Substitutions in a minibinder against HypA

The target was the hydrogenase maturation factor HypA from Thermicanus.

Target sequence: MNRREFLRELKKSLIDTVKEVSLPFLEEDAKKIEETIDRLIGVTWVSTGIRGKLEGEHVESVRLGKKEFFLYKKNKEETRGVENRCPQCGSLLHYLSYQRRLKCLSCDKDFHLDTEEGELRLTSAPMKQEEEIWFIGVKKDA

Starting binder: SSEKMIRAIIKRIKRRQSWLKALIKDDDDDDDDGFYSLEELMRAHRAHVKFMIFFMIRYFPDHRRELERLLRDLDIDD

Predicted starting complex, target first:
Amino acid sequence: MNRREFLRELKKSLIDTVKEVSLPFLEEDAKKIEETIDRLIGVTWVSTGIRGKLEGEHVESVRLGKKEFFLYKKNKEETRGVENRCPQCGSLLHYLSYQRRLKCLSCDKDFHLDTEEGELRLTSAPMKQEEEIWFIGVKKDA
Amino acid sequence: SSEKMIRAIIKRIKRRQSWLKALIKDDDDDDDDGFYSLEELMRAHRAHVKFMIFFMIRYFPDHRRELERLLRDLDIDD
Repeated sequence: MNRREFLRELKKSLIDTVKEVSLPFLEEDAKKIEETIDRLIGVTWVSTGIRGKLEGEHVESVRLGKKEFFLYKKNKEETRGVENRCPQCGSLLHYLSYQRRLKCLSCDKDFHLDTEEGELRLTSAPMKQEEEIWFIGVKKDA
Repeated sequence: SSEKMIRAIIKRIKRRQSWLKALIKDDDDDDDDGFYSLEELMRAHRAHVKFMIFFMIRYFPDHRRELERLLRDLDIDD
């Protein structure tokens, strides 16, 4: 079990317990529980403005304030986002669509979107969809 | 019954605590992409345990002393 799986199971455990004990249980209550946990960790959910389905091989670029993110699906299942900046030198990244890789040309390092592996060490942010709008998780301290 | 439900919830809490201890012991989790720190997960777990116990006390006041003892026994320090 990895750290993301632990947090997912923690949220699920809390929600399930409230449902078992508290009748009635509202969908808004589950949302508040998740938001409380996210706030304790320091995660803020920022709307991307993108609606609807992200296709499995599509890579979307979105600007959120002064930052730009690439949005993609890892292994056709989980939607992820990474900032369009090399963590070592700060250069903008180049998307190699045929290879599904992001590359920092200055450092000559790359990051493969399907595996999230490579010499370019990007920290992928979590994504969620509420009311068909995609949100990206952003940490204030990172 | 209320006792059966409380025991199930306590087992759930202890299971999560064991998983967190395993994560802390295994610093070399290759699937960790660095977005969540172990300290953040410990903080979330501590809040989860406190919430669950206070929540159970609210709905099962006859078990208050047992639940308060459990909170002390499960006290998770930094």

However plausible they look, the structures and binding changes described here were all computed, and none was measured.

The first mutant carried M5L in the binder's first helix, where methionine lay against target E20 and V21. Computed binding was essentially unchanged, so the starting binder remained the parent sequence. Leucine still reached E20 but not V21, and binder R16 lost a hydrogen bond to the backbone of target E9. Neither contact seemed essential.

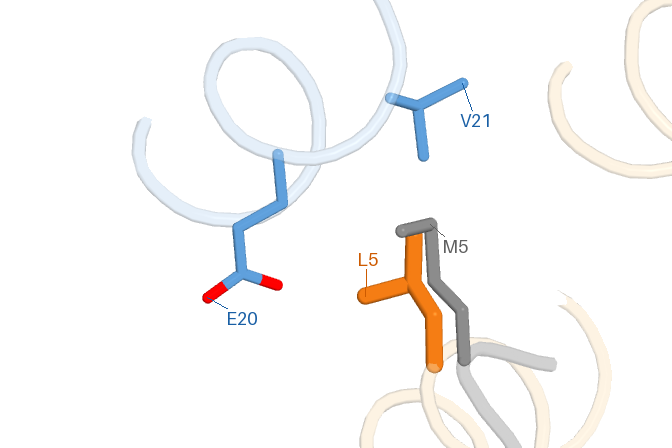
M5L near target E20 and V21, with the old side chain gray, the new one orange and target residues blue. These views use one predicted model apiece and draw its polar contacts as dashes; the description keeps to bonds found in a majority of the models.

Next came L20R in the first helix, Y36L in the connecting loop and L41M in the second helix. Both leucines had touched target F6, with L41 also reaching R3 and L7. Y36 had hydrogen-bonded through its backbone to target R3 and rested on R4, L7 and I41. Computed binding went down sharply, and the mutant could not be placed reliably. Putting a charge beside F6 and removing an aromatic ring were both possible causes.

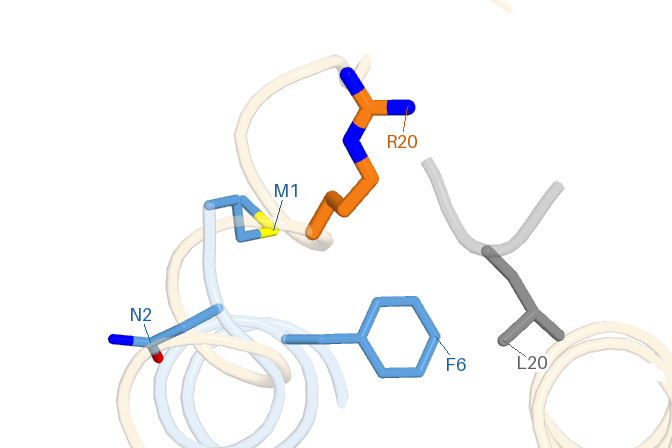
L20R near target M1, N2 and F6, with the mutant laid onto the earlier pose.

Y36L was then combined with L38D, A44G and H45N in the second helix. Binder L38 had touched target R3, A44 had met I41, and H45 had grazed F6 and L10. The result was a large drop in computed binding, with no trustworthy pose. Besides losing nonpolar surface, the helix may have been loosened by glycine.

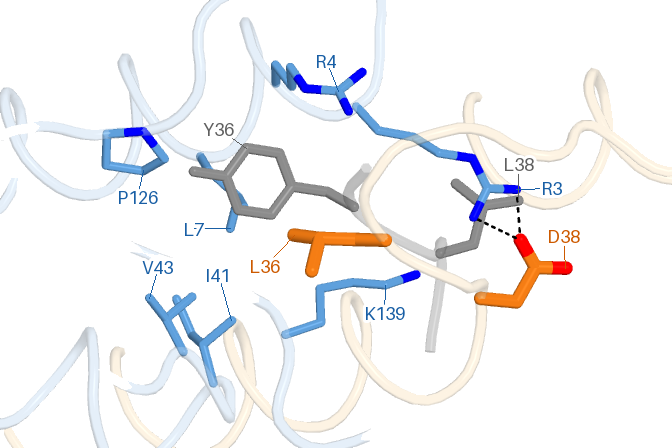
Y36L and L38D with target residues including R3, R4, L7 and I41.

Another mutant joined Y36E to L38F, L41F and F55W. The first three sites faced the target around R3, while F55, farther along the second helix, covered target V18 and V21. Computed binding fell steeply and the binder's position was uncertain. Larger rings may have crowded the interface, and glutamate would be an awkward neighbor for target L7 and I41.

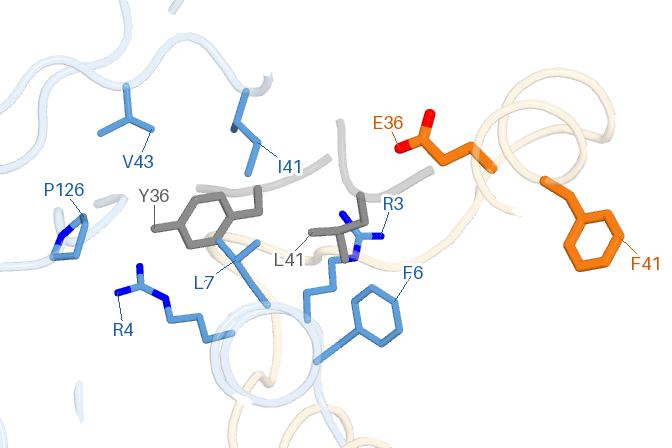
L41F and Y36E near target R3, F6, L7 and I41, with the mutant laid onto the earlier pose.

Y36F, which removed the hydroxyl from the ring lying on target L7 and I41, was tested with R43K and M52T in the second helix. R43 had hydrogen-bonded to the backbone of target L40, and M52 had touched L14 and T17. Computed binding went down a long way, leaving no dependable structure to inspect. Lysine's different hydrogen-bonding geometry or threonine's short reach could have mattered as much as the hydroxyl.

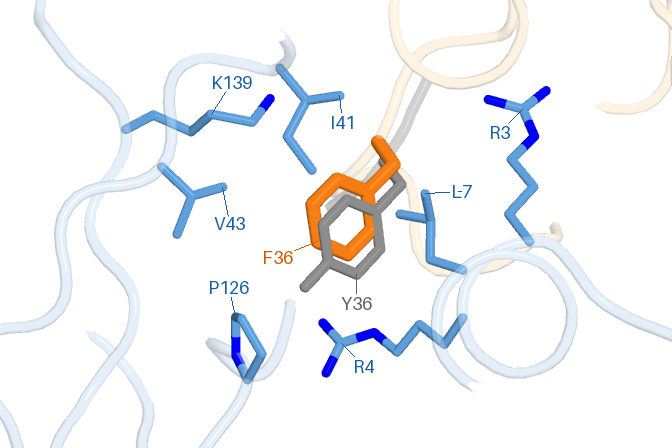
Y36F among target residues including R4, L7, I41 and P126.

The following mutant carried L20G, Y36W, L38F and E40Q. The old residues had touched target F6, the L7 and I41 patch, and R3, respectively, while E40 in the second helix lay against I41 and formed a salt bridge with K139. Computed binding dropped heavily, with no convincing pose. Glycine would leave F6 less covered, and glutamine cannot form a salt bridge. Every Y36 substitution so far had come with others, so the tyrosine's importance was only a suspicion.

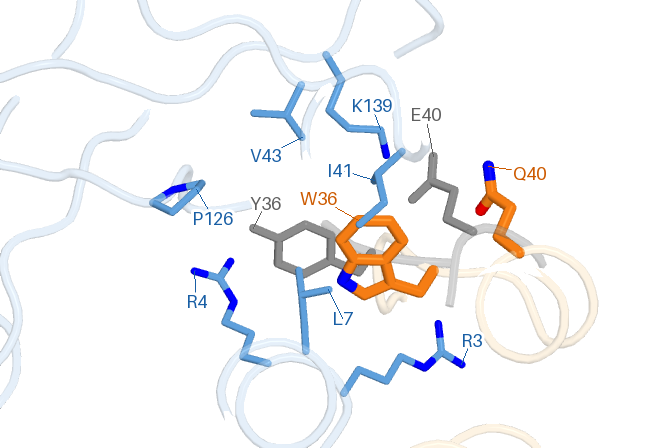
Y36W and E40Q near target L7, I41 and K139, with the mutant laid onto the earlier pose.

E40W, R43K, H45I and F60V were made together. They replaced the partner of target K139, the donor to the L40 backbone, the histidine skimming F6 and L10, and a ring just past the second helix that touched V21. Down went computed binding, by a wide margin, and no reliable complex emerged. Exchanging the acid for a bulky indole was one plausible cause among several.

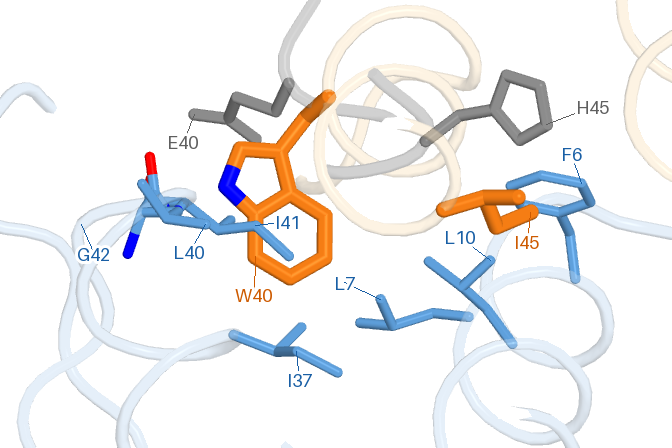
H45I and E40W near target F6, L10, L40 and I41, with the mutant laid onto the earlier pose.

F35D was tried alone. This loop phenylalanine had nestled against target V43, T123, A125, P126 and K139, with a backbone hydrogen bond to K139. Computed binding went down drastically and the pose became unreliable. Here the loss belonged to one substitution. A short, charged aspartate probably could not replace the ring on this largely nonpolar surface, even with a lysine nearby.

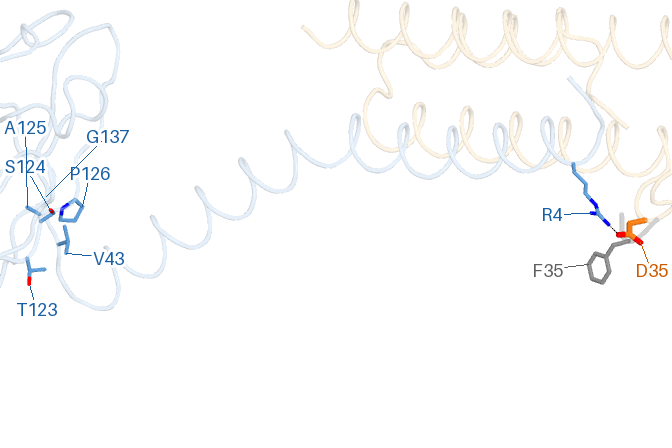
F35D with target residues including V43, T123, A125 and P126.

W19Q changed a first-helix tryptophan that touched target M1, F6 and E9. Computed binding went up, and this mutant became the parent sequence. Glutamine kept M1 and F6 but let go of E9. Binder R16 gave up its bond to the E9 backbone and met target S13, H48 gained a hydrogen bond to S13, and F55 reached T17. Removing the bulky ring may have let the helices settle more comfortably.

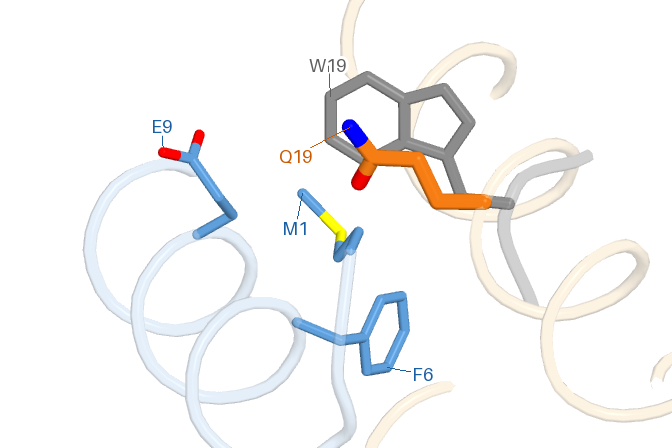
W19Q beside target M1, F6 and E9.

On that background, M5L was combined with S37T, H48T and F55L. M5 had touched target E20 and V21, and S37 in the loop had brushed R3. In the second helix, H48 had met L10 and L14 and bonded to S13, while F55 covered T17, V18 and V21. Computed binding rose, and all four substitutions were carried forward. Binder L5 kept E20, T37 brushed R3 and K139, T48 kept both leucines, and L55 kept both valines. Binder R16 now bonded to S13 in place of H48, and A47 reached target L40, although F51 lost V18. Smaller side chains may have fitted the target helix better, but none could be credited individually.

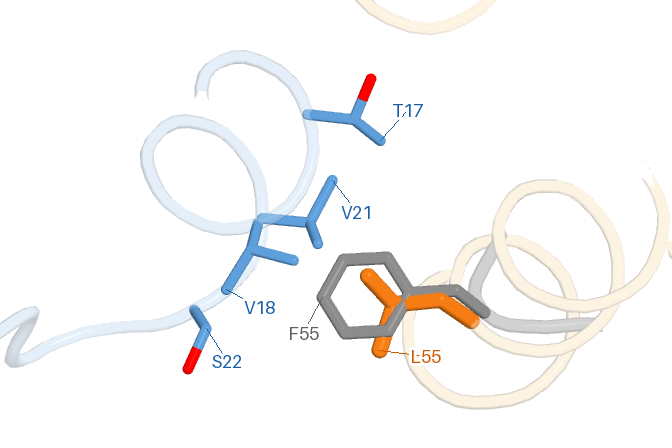
F55L facing target T17, V18, V21 and S22.

L23A, D32G and F35L followed. L23 in the first helix had touched target N2, R3 and F6, D32 in the loop had formed a salt bridge with R3, and F35 had occupied the patch around V43 and P126. Computed binding suffered a large fall, with no credible pose. Given F35D, losing the ring was a natural suspect, though alanine would also have covered less of F6.

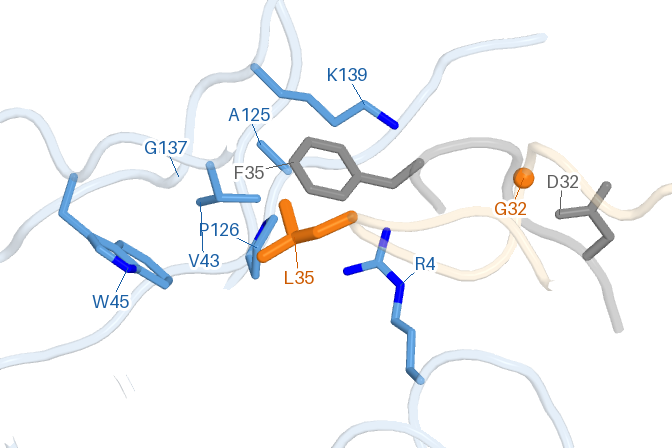
F35L and D32G near target R4, V43, P126 and K139, with the mutant laid onto the earlier pose.

I9A shortened a first-helix residue that rested on target T17. Computed binding went up, making this the parent sequence. Alanine had no lasting target contact, but binder R12 reached target D16, binder R16 reached L10, and R43 bonded to the backbone of target I41. Alanine favors helices, and its small size may have allowed a closer approach.

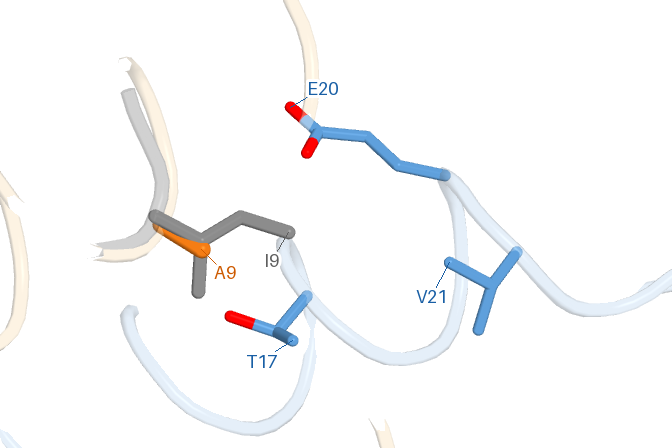
I9A opposite target T17, E20 and V21.

H45Y altered the second-helix histidine, which by then sat against target F6 and L10. Computed binding fell sharply, and the binder had no well-defined placement. Tyrosine may have been too long for the space. Asparagine and isoleucine had also appeared here in mutants that fared badly, so the histidine's particular shape or polarity may have mattered.

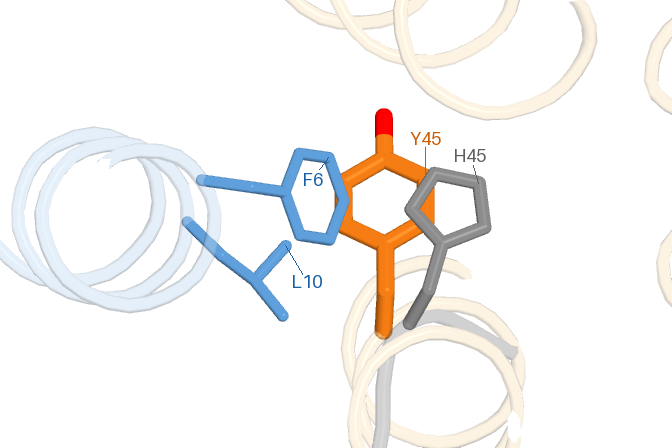
H45Y beside target F6 and L10, with the mutant laid onto the earlier pose.

The next mutant combined R16N, D32G and M52Q. R16 in the first helix had touched target L10, bonded to S13 and paired with E9. D32 had paired with target R3, and M52 had touched S13 and L14. Computed binding climbed, and the parent sequence took all three. Binder N16 kept L10 and the S13 bond but lost the salt bridge, G32 made no lasting contact, and M56 left T17. Q52 lay against target L14 and T17 and hydrogen-bonded to T17 and to both the side chain and backbone of S13. Glutamine's reach, which the earlier threonine lacked, probably suited these hydroxyls, though its contribution was not isolated. D32G was evidently tolerable in this company.

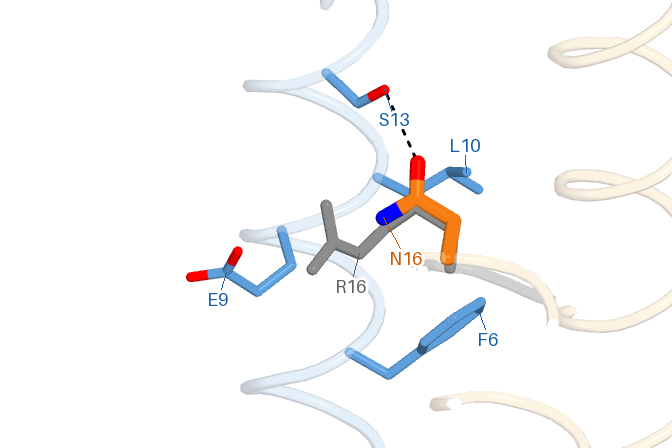
R16N with target F6, E9, L10 and S13.

R12L, L41I, A44R and Y59Q came next. R12 in the first helix had touched target S13 and D16, bonded to T17 and formed a salt bridge with E20. In the second helix, L41 had met target R3, F6 and L7, A44 had met I41, and Y59 had met V21. Computed binding went far down, without a reliable pose. Leucine could not supply arginine's polar bonds, and arginine may not have fitted in alanine's place.

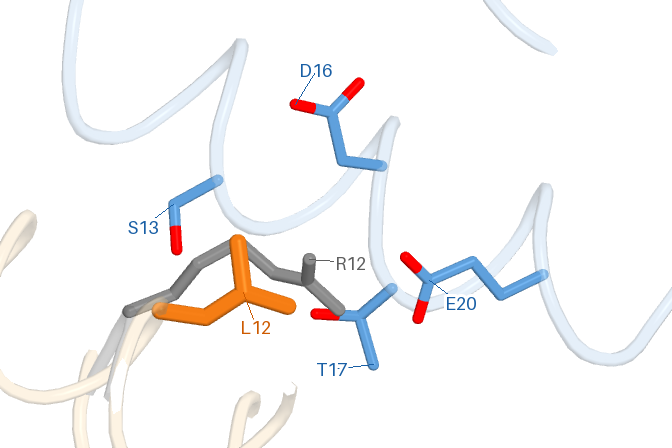
R12L near target S13, D16, T17 and E20, with the mutant laid onto the earlier pose.

Q19V, D30Q and E40L were tested together. Q19 had touched target M1 and F6, D30 in the loop had no regular partner, and E40 had met I41 and paired with K139. There was a steep decline in computed binding, and the pose was doubtful. As with E40Q and E40W, the charge facing K139 was gone, although valine's weaker helix preference offered another explanation.

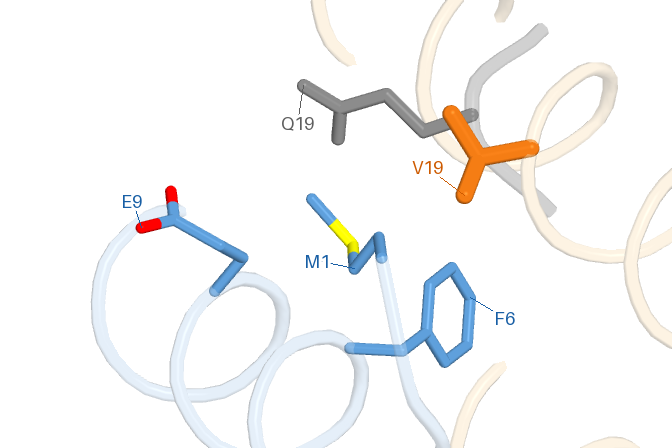
Q19V beside target M1, F6 and E9.

Another combination was L23Y, Y36W and F51L. L23 had touched target N2, R3 and F6, Y36 had met R3, R4, L7 and I41, and F51 in the second helix had touched L14. Computed binding went down markedly. Binder Y23 kept F6 and bonded to the backbones of M1 and N2, W36 kept the tyrosine's contacts while adding V43 and P126, and L51 kept L14. Meanwhile binder F35 lost target G137, A44 lost I41 and H45 lost F6. The larger rings may have displaced their neighbors, but the contacts did not clearly explain so large a drop.

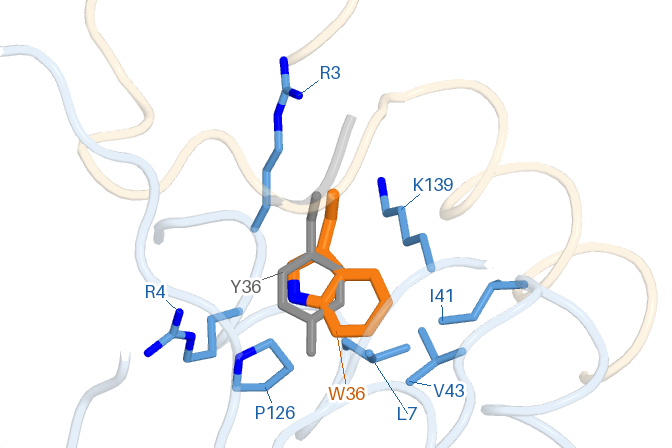
Y36W among target residues including L7, I41, V43 and P126.

D29K reversed the charge of a loop residue with no persistent target contact. Computed binding hardly moved, and the parent sequence was retained. Lysine found no partner either, suggesting that this position mostly faced solvent.

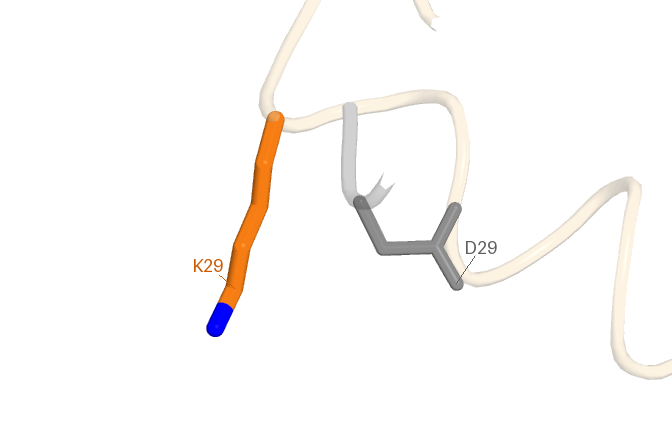
D29K with the old binder laid onto the new pose and no target residue close enough to draw.

F60T replaced the ring beyond the second helix that touched target V21. Computed binding stayed level, so the substitution was not kept. Threonine made no lasting contact, binder Q52 lost its bonds to target S13, and L55 left T17, while binder R15 gained a bond to S13. The ring appeared dispensable, and the S13 bonds replaceable.

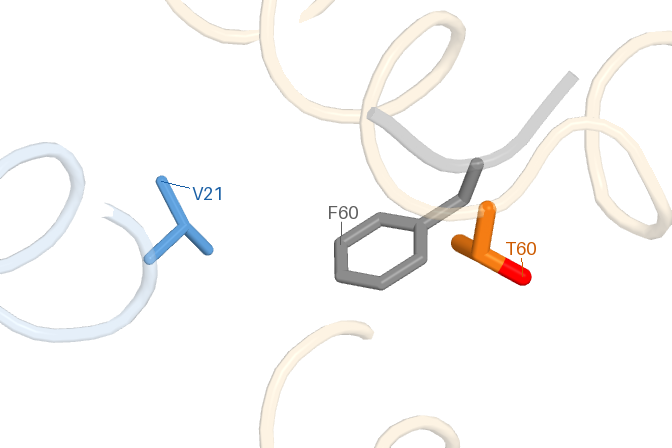
F60T near target V21.

The best design overall was therefore the parent sequence established by R16N, D32G and M52Q, which also carried M5L, I9A, W19Q, S37T, H48T and F55L. Its computed binding was far above that of the start, and its interface was predicted with confidence.

Final binder: SSEKLIRAAIKRIKRNQSQLKALIKDDDDDDGDGFYTLEELMRAHRATVKFQIFLMIRYFPDHRRELERLLRDLDIDD

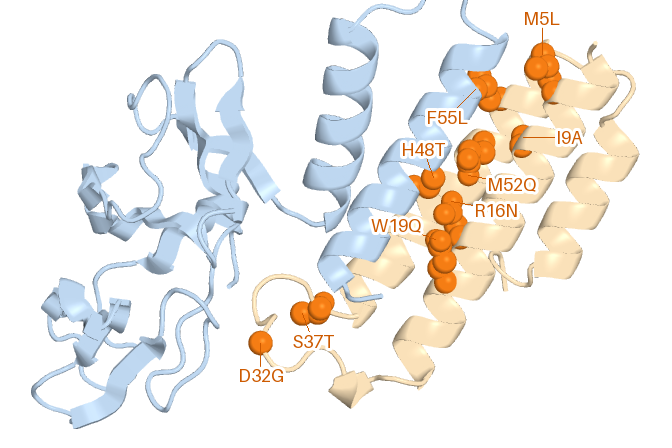
The final complex, with the target pale blue, the binder pale orange and side chains that differ from the start as orange spheres.

The predictions favored a phenylalanine at binder position 35, against target V43, A125 and P126, and histidine over tyrosine at 45, beside F6 and L10. Single substitutions supported both. Evidence from combined substitutions, which was weaker, favored keeping binder Y36 on target L7 and I41, leucines at 20, 23 and 41 around F6, a small residue at 44, an acid at 40 for K139, and arginine at 12 for T17 and E20.

Along the target's first helix, the predictions favored modest side chains. Binder A9 and Q19 each raised computed binding when introduced alone. T48 against target L10 and L14, L55 against V18 and V21, and the amides N16 and Q52 near S13 and T17 arrived in favorable combinations. Binder positions 5, 29 and 60 tolerated change. The predictions argued against a charge in place of F35, extra bulk at the closely fitted sites, and assuming that a larger residue with more contacts will bind better.